Mutating a minibinder against an IrrE N-terminal-like domain-containing protein

The target was an IrrE N-terminal-like domain-containing protein from Microbacterium.

Target sequence: MQSKILKLYEMLDALGVSVEFVDLPPDDDGEYDHDTRVLKVQHDLLFRRYVSTLAHETCHAIYGDVKSKFGPVNAKQERRADEWAALFLIGLDDYRREEGRHDGHVDAMAIALNVTVDLIDAFRRILLRVGDTVYVAPKMGAGEFHARVEVA

Starting minibinder: SLLDLAKEAQEIIKNHNSPAGKAAKKVVKQAIDVLDAIEKEGVDLPIGIAYYTYYNLQRAIEFAKAANDEVVLSALEKALKTLKDALERHRAR

This is the structural model for those sequences.
């Protein structure tokens, strides 16, 4: 997990994104503003929320997402960010092991995998879409995106 | 204590005004502030700030290596070790 956090910061540096730890409104763990290239993180997050938020907002930076208050555009960006973060942070073998150990109970799996429940749900959506017999290996490419996975 | 070890790193570089030394002072100060917050309040480690400070220490180490500044490098490695140990202790809780 620590090496993945450091890779996220390397990606953000390469994209010219500055990171700030600030007081955000309640229930707001983080925000990315593409116009300023500032990634804000709620300063007092527990580890699972911190790492999940950092990966989620990094995806917005990679894609250059502009936040929208309107329906389907914003929902699509958020779904992509959760799916990207889930694939970046969660290994398939670790997921399968913890799913077996915890009988698929998402709260226990989230604790064991050190991520939020939202990322467990996102990982499941990916698996259901590609089937349980296919695991798409991360693309080997531009260095700092080693954990990026091609979805079939 | 981990705070005392980080303060030793600060002492090593306090009068070291090379480009690497100036950069190191900022990041070692950040590490001390993180460790001080933990020690004073018994509050949980500010995990996000701690990981970001750890990353910034690694970058400062690469700069000190490139500049061939062994005094600054020694101080930065000491600060990195203290913050690494603090992060490992938090994960063990």
């Amino acid at each position: 997990m620590q090496s993945k956090i450091l890779k996220l910061y390397e990606m953000l540096d390469a994209l010219g994104v500055s990171v700030e730890f600030v007081d955000l409104p309640p229930d707001d763990d983080g925000e990315y503003d593409h116009d300023t290239r500032v990634l804000k993180v709620q300063h007092d997050l527990l580890f699972r929320r911190y790492v999940s938020t950092l990966a989620h907002e990094t995806c917005h930076a990679i894609y250059g997402d502009v936040k929208s208050k309107f329906g389907p555009v914003n929902a699509k960006q958020e779904r992509r960010a959760d799916e990207w973060a889930a694939l970046f942070l969660i290994g398939l073998d670790d997921y399968r092991r913890e799913e077996g150990r915890h009988d698929g109970h998402v709260d226990a799996m989230a604790i064991a995998l050190n991520v939020t429940v939202d990322l467990i749900d996102a990982f499941r959506r990916i698996l259901l879409r590609v089937g349980d017999t296919v695991y798409v290996a991360p693309k080997m490419g531009a260095g700092e995106f080693h954990a990026r996975v091609e979805v079939a | 204590s981990l705070l005392d070890l980080a303060k030793e790193a600060q002492e090593i570089i306090k009068n070291h005004n090379s480009p690497a030394g100036k950069a190191a002072k900022k990041v070692v100060k950040q590490a001390i502030d993180v460790l001080d917050a933990i020690e004073k309040e018994g509050v949980d480690l500010p995990i996000g700030i701690a990981y970001y400070t750890y990353y910034n220490l690694q970058r400062a180490i690469e700069f000190a290596k490139a500049a061939n500044d062994e005094v600054v490098l020694s101080a930065l490695e000491k600060a990195l070790k203290t913050l690494k140990d603090a992060l490992e202790r938090h994960r063990a809780r």

All structures and binding outcomes described here were predicted rather than measured, and experiments might show otherwise.

1. The first round made R59Y in helix 3 of the binder, where the arginine formed a salt bridge with target D13. The variant underperformed the starting design in silico and was dropped. It could not be placed reliably on the target, but a neutral ring would presumably forfeit the charge pairing.

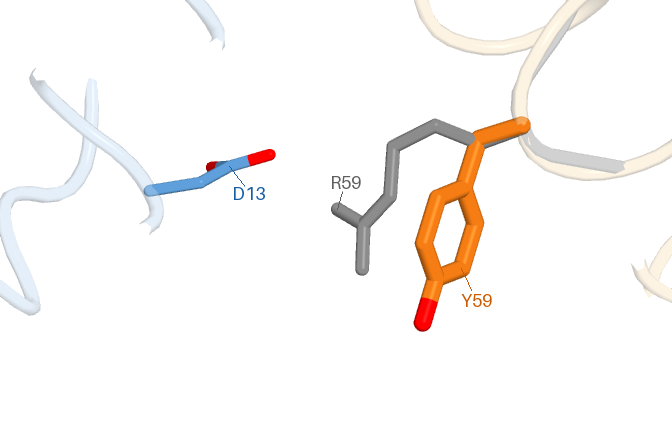
R59Y near target D13, with the variant laid onto the earlier pose, the old side chain in gray, the new one in orange and the target in blue. Each close-up shows one of several predicted models, with close polar atoms joined by dashes; the description keeps to bonds found in a majority of the models.

2. Y52T replaced a helix 3 tyrosine that lay against target Y9, V19 and F21. In silico, it underperformed the starting design by a wide margin. No dependable binding arrangement emerged; threonine was probably too small and polar for this largely hydrophobic patch, and its β-branching suits helices poorly.

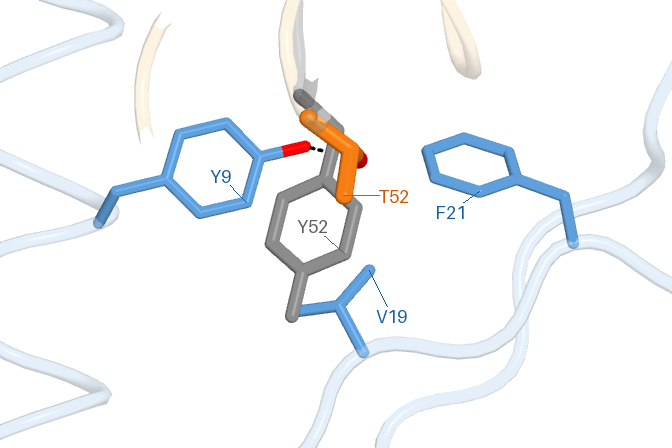
Y52T with target Y9, V19 and F21.

3. K84Q altered a helix 4 lysine that had no consistent contact with the target. The variant greatly outperformed the starting design in silico and became the current lead. The glutamine found no regular partner either, so the contacts did not explain the gain.

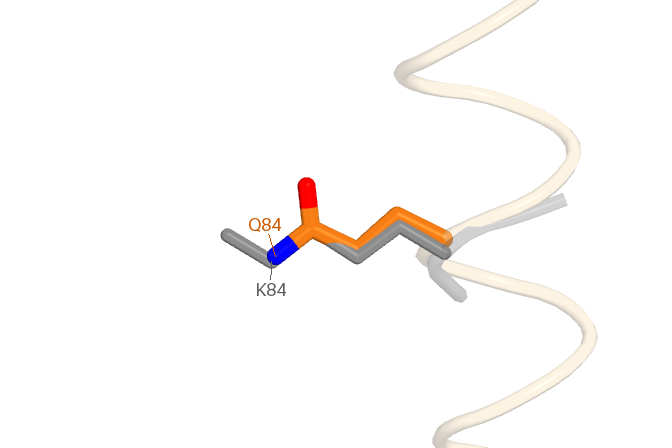
K84Q, with no target residue near enough to draw.

4. With K84Q in place, Y54R exchanged a helix 3 tyrosine that rested on target L6. It heavily underperformed the current lead in silico, and its position on the target was uncertain. A flexible, charged side chain was likely a poor substitute for a ring covering a leucine.

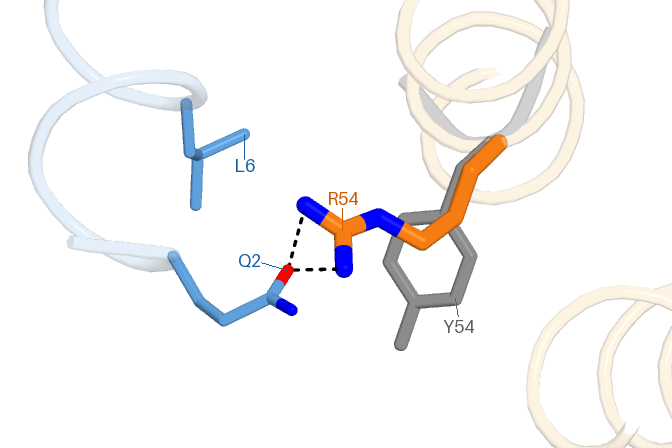
Y54R with target Q2 and L6.

5. I47F enlarged a helix 3 isoleucine that sat against target F47 and Y50. The mutation underperformed in silico and was discarded. The new phenylalanine touched only target F47, which suggested that its rigid ring fitted this aromatic pair less well than the more compact isoleucine.

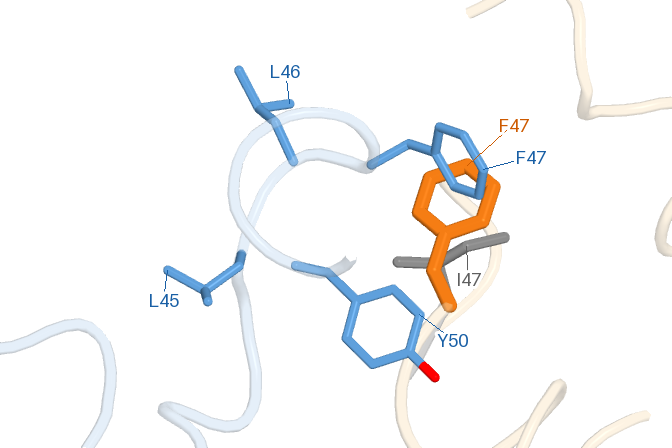
Binder I47F with target L45, L46, F47 and Y50.

6. R93Q changed the binder's C-terminal residue, which made no lasting contact with the target. The variant performed on a par with the current lead in silico and was not adopted. Glutamine was equally uninvolved, so the charge on this side chain seemed to matter little.

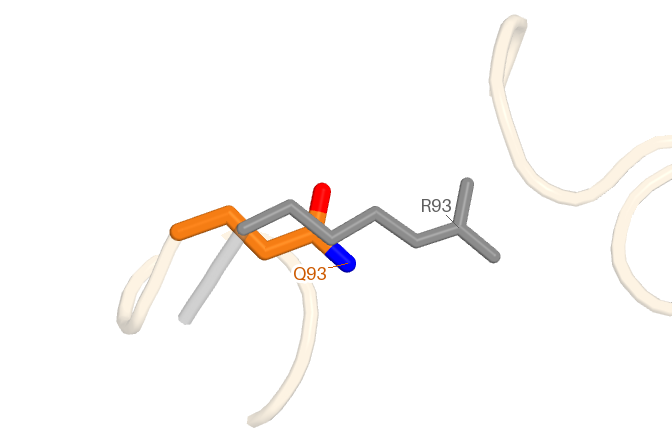
R93Q, with no target residue within drawing distance.

7. In helix 3, Y51M replaced a tyrosine touching target Q2, I5, F47 and Y50. This design underperformed the current lead in silico. Methionine still reached target Q2, I5 and Y50 but not F47, while binder I47 lost target Y50. The broad ring was probably needed to span both the target's N-terminal helix and its aromatic pair.

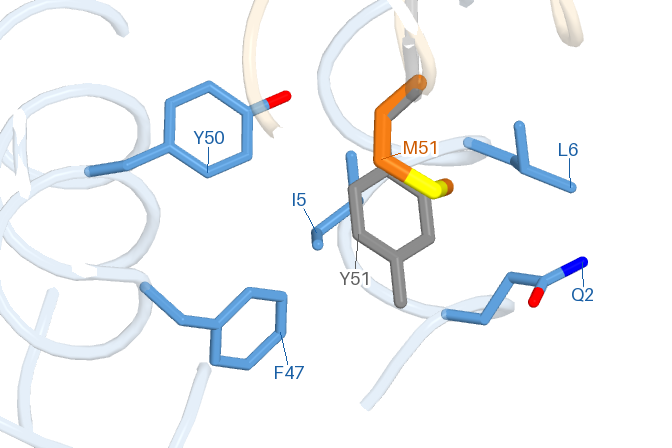
Y51M with target Q2, I5, L6, F47 and Y50.

8. D44E lengthened a binder loop aspartate that only grazed target L46. In silico the variant underperformed, and the aspartate stayed. Glutamate brushed target H43 instead, and binder I47 lost its contact with target Y50. Since the charge was unchanged, the extra length may have disturbed the neighbouring packing.

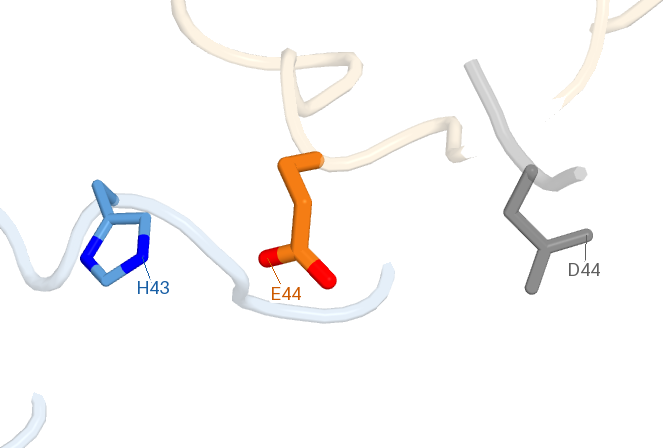
Binder D44E near target H43, with the old binder laid onto the new pose.

9. I49P substituted an isoleucine near the start of helix 3 that leaned on target F21. The result outperformed the current lead in silico by a large margin, and I49P/K84Q went forward. Proline kept the contact with target F21, and binder I47 gained one with target L46. Proline is often well tolerated in the first turn of a helix, where it may have stiffened the backbone while still offering a nonpolar surface.

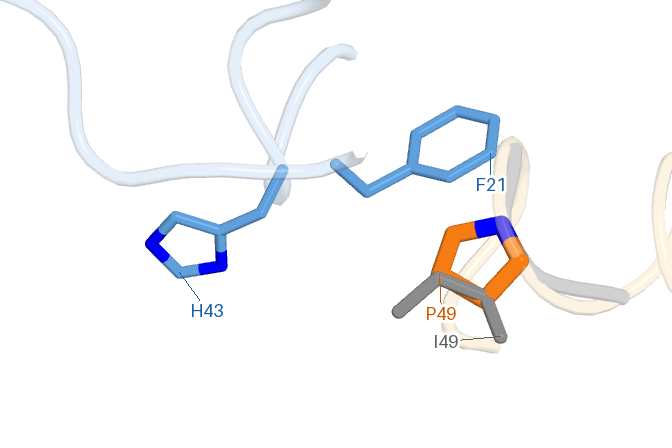
I49P with target F21 and H43.

10. I47P also introduced proline near the start of helix 3, where the isoleucine now met target L46, F47 and Y50. It underperformed in silico and was not retained. Proline touched the same residues and binder P46 gained target D44, but binder R91 lost a hydrogen bond to target Q2. Consecutive prolines may have constrained the backbone at a cost elsewhere in the interface.

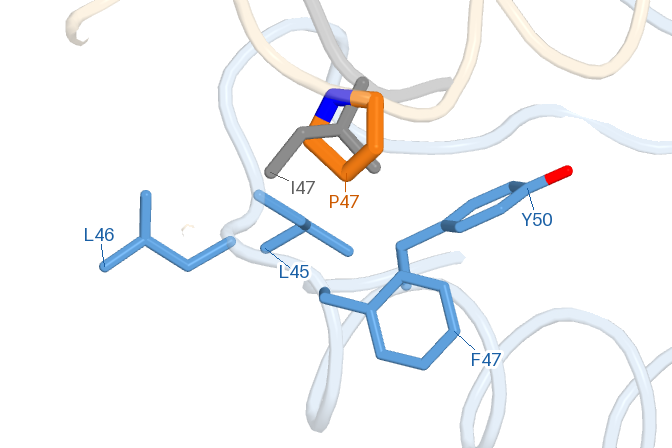
Binder I47P with target L45, L46, F47 and Y50.

11. Y52L put leucine in place of the helix 3 tyrosine covering target Y9, V19 and F21. The variant underperformed the current lead in silico. Leucine stayed against target Y9 and F21 but no longer reached V19, consistent with a smaller side chain covering the patch less fully.

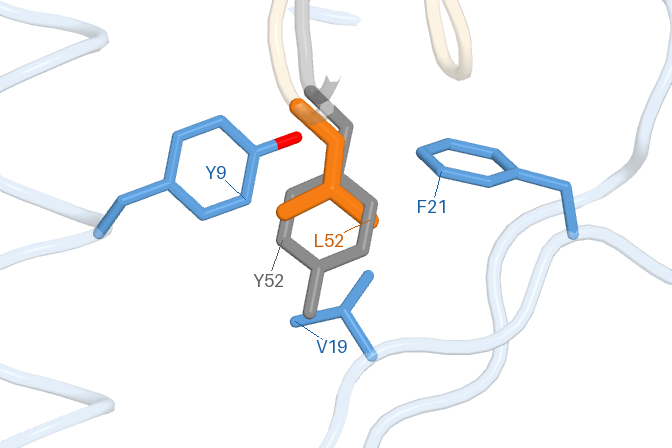
Y52L with target Y9, V19 and F21.

12. Y52I exchanged the same tyrosine, still over target Y9, V19 and F21, for isoleucine. In silico it underperformed the current lead severely. Isoleucine retained all these partners, so lost contacts could not account for the result. Both β-branched replacements suffered large setbacks and leucine a lesser one, hinting that side-chain shape and helix propensity mattered alongside aromatic surface.

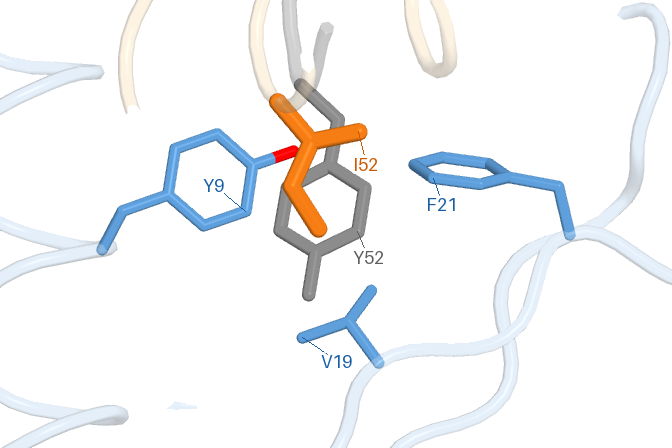
Y52I with target Y9, V19 and F21.

13. Y55A truncated a helix 3 tyrosine that lay along target L6, Y9, E10 and D13 and hydrogen-bonded to D13. The mutation underperformed in silico and was set aside. Alanine touched only target Y9, although binder R59 came into contact with target D13. That addition apparently could not make up for the missing ring and hydroxyl.

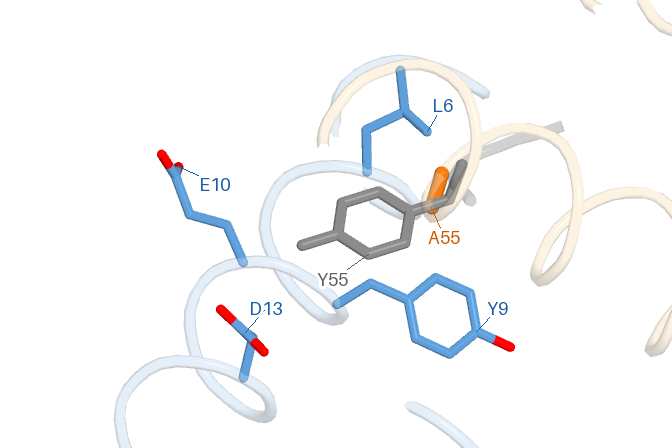
Y55A with target L6, Y9, E10 and D13.

14. L45K changed a leucine in the binder loop before helix 3 that had no stable target partner. Outperforming the current lead in silico, it was carried forward as L45K/I49P/K84Q. The lysine settled against target D44, and binder H90 gained target F47, while binder I47 lost target Y50. A positive charge beside an aspartate plausibly helped, though no salt bridge was seen.

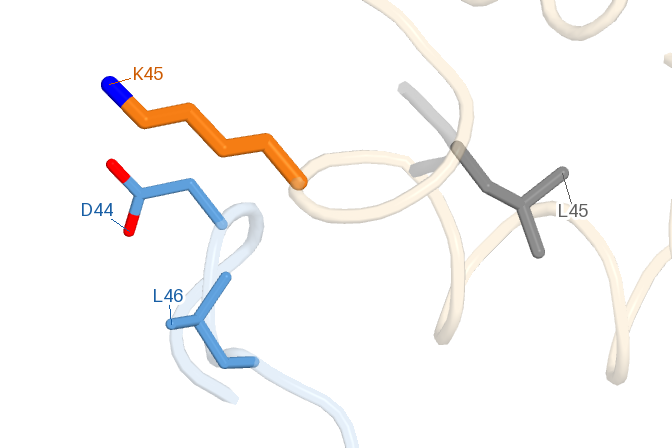
Binder L45K with target D44 and L46, the old binder laid onto the new pose.

15. Y51L replaced the helix 3 tyrosine spanning target Q2, I5, F47 and Y50. The design underperformed the current lead in silico. Leucine kept only target F47, and binder Y54, H90 and R91 lost their respective links to target L6, F47 and Q2. A hydrogen bond from the binder Y52 backbone to target Y9 appeared, as did a salt bridge from binder R59 to target D13. These seemingly did not compensate for the ring's reach, which methionine had also failed to match.

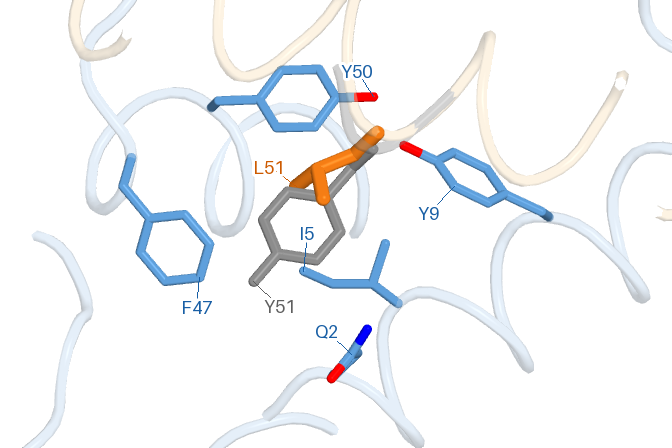
Y51L with target Q2, I5, Y9, F47 and Y50.

16. G48F added a ring at a helix 3 glycine that lightly skimmed target Y9, F21 and Y50. It underperformed in silico by a wide margin and was rejected. The phenylalanine pressed against target F21, F47 and Y50, and the binder shifted. Binder Y52 gained a hydrogen bond to the target V19 backbone and binder R59 a salt bridge with target D13, but binder I47 lost target F47 and binder Y51 lost target Q2 and I5. Glycine had probably allowed a close approach that the added bulk prevented.

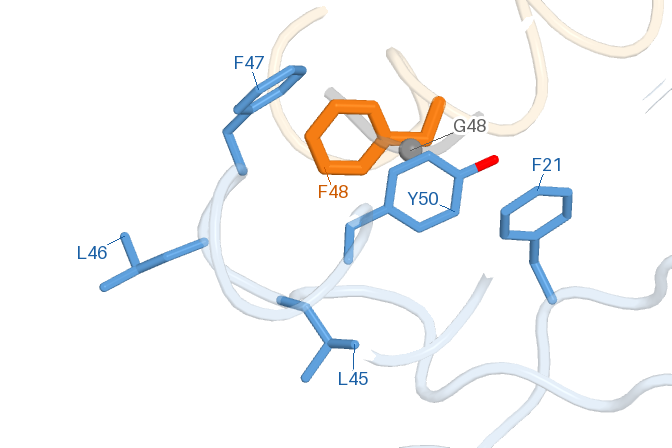
G48F with target F21, L45, L46, F47 and Y50.

17. Y54M swapped the helix 3 tyrosine resting on target L6 for methionine. In silico, the variant underperformed the current lead. Methionine contacted target Q2 instead of L6. Together with the arginine result, this suggested that flexible chains covered the leucine less effectively than a ring did.

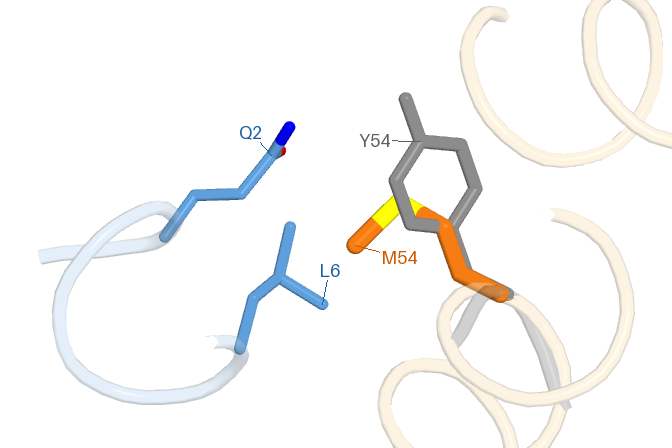
Y54M with target Q2 and L6.

The best design overall was L45K/I49P/K84Q, which far outperformed the starting design in silico and had a confidently predicted interface.

Final sequence: SLLDLAKEAQEIIKNHNSPAGKAAKKVVKQAIDVLDAIEKEGVDKPIGPAYYTYYNLQRAIEFAKAANDEVVLSALEKALKTLQDALERHRAR

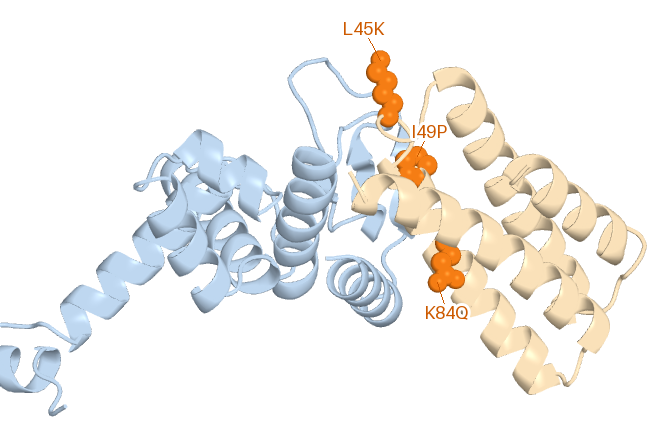
The final complex, with the target in pale blue, the binder in pale orange and the side chains that differ from the start as orange spheres.

For this target, the predictions favored an interface carried by the tyrosines of binder helix 3. Y51 spanned target Q2, I5, F47 and Y50; Y52 covered target Y9, V19 and F21; Y54 rested on target L6; and Y55 followed the target's N-terminal helix to a hydrogen bond with D13. At the start of helix 3, they preferred isoleucine at binder position 47 against target F47, glycine at 48, and proline at 49 against target F21. At the margins, they favored lysine at binder position 45 beside target D44, aspartate over glutamate at 44, arginine over tyrosine at 59 and, for unexplained reasons, glutamine at 84. Binder H90 and R91 also met target F47 and Q2, respectively, but were never mutated.

The predictions disfavored every nonaromatic replacement tried for the interface tyrosines, especially β-branched residues at binder position 52 and arginine at 54. They also argued against a bulky ring at 47 or 48 and proline at 47, even where such a mutation created new contacts.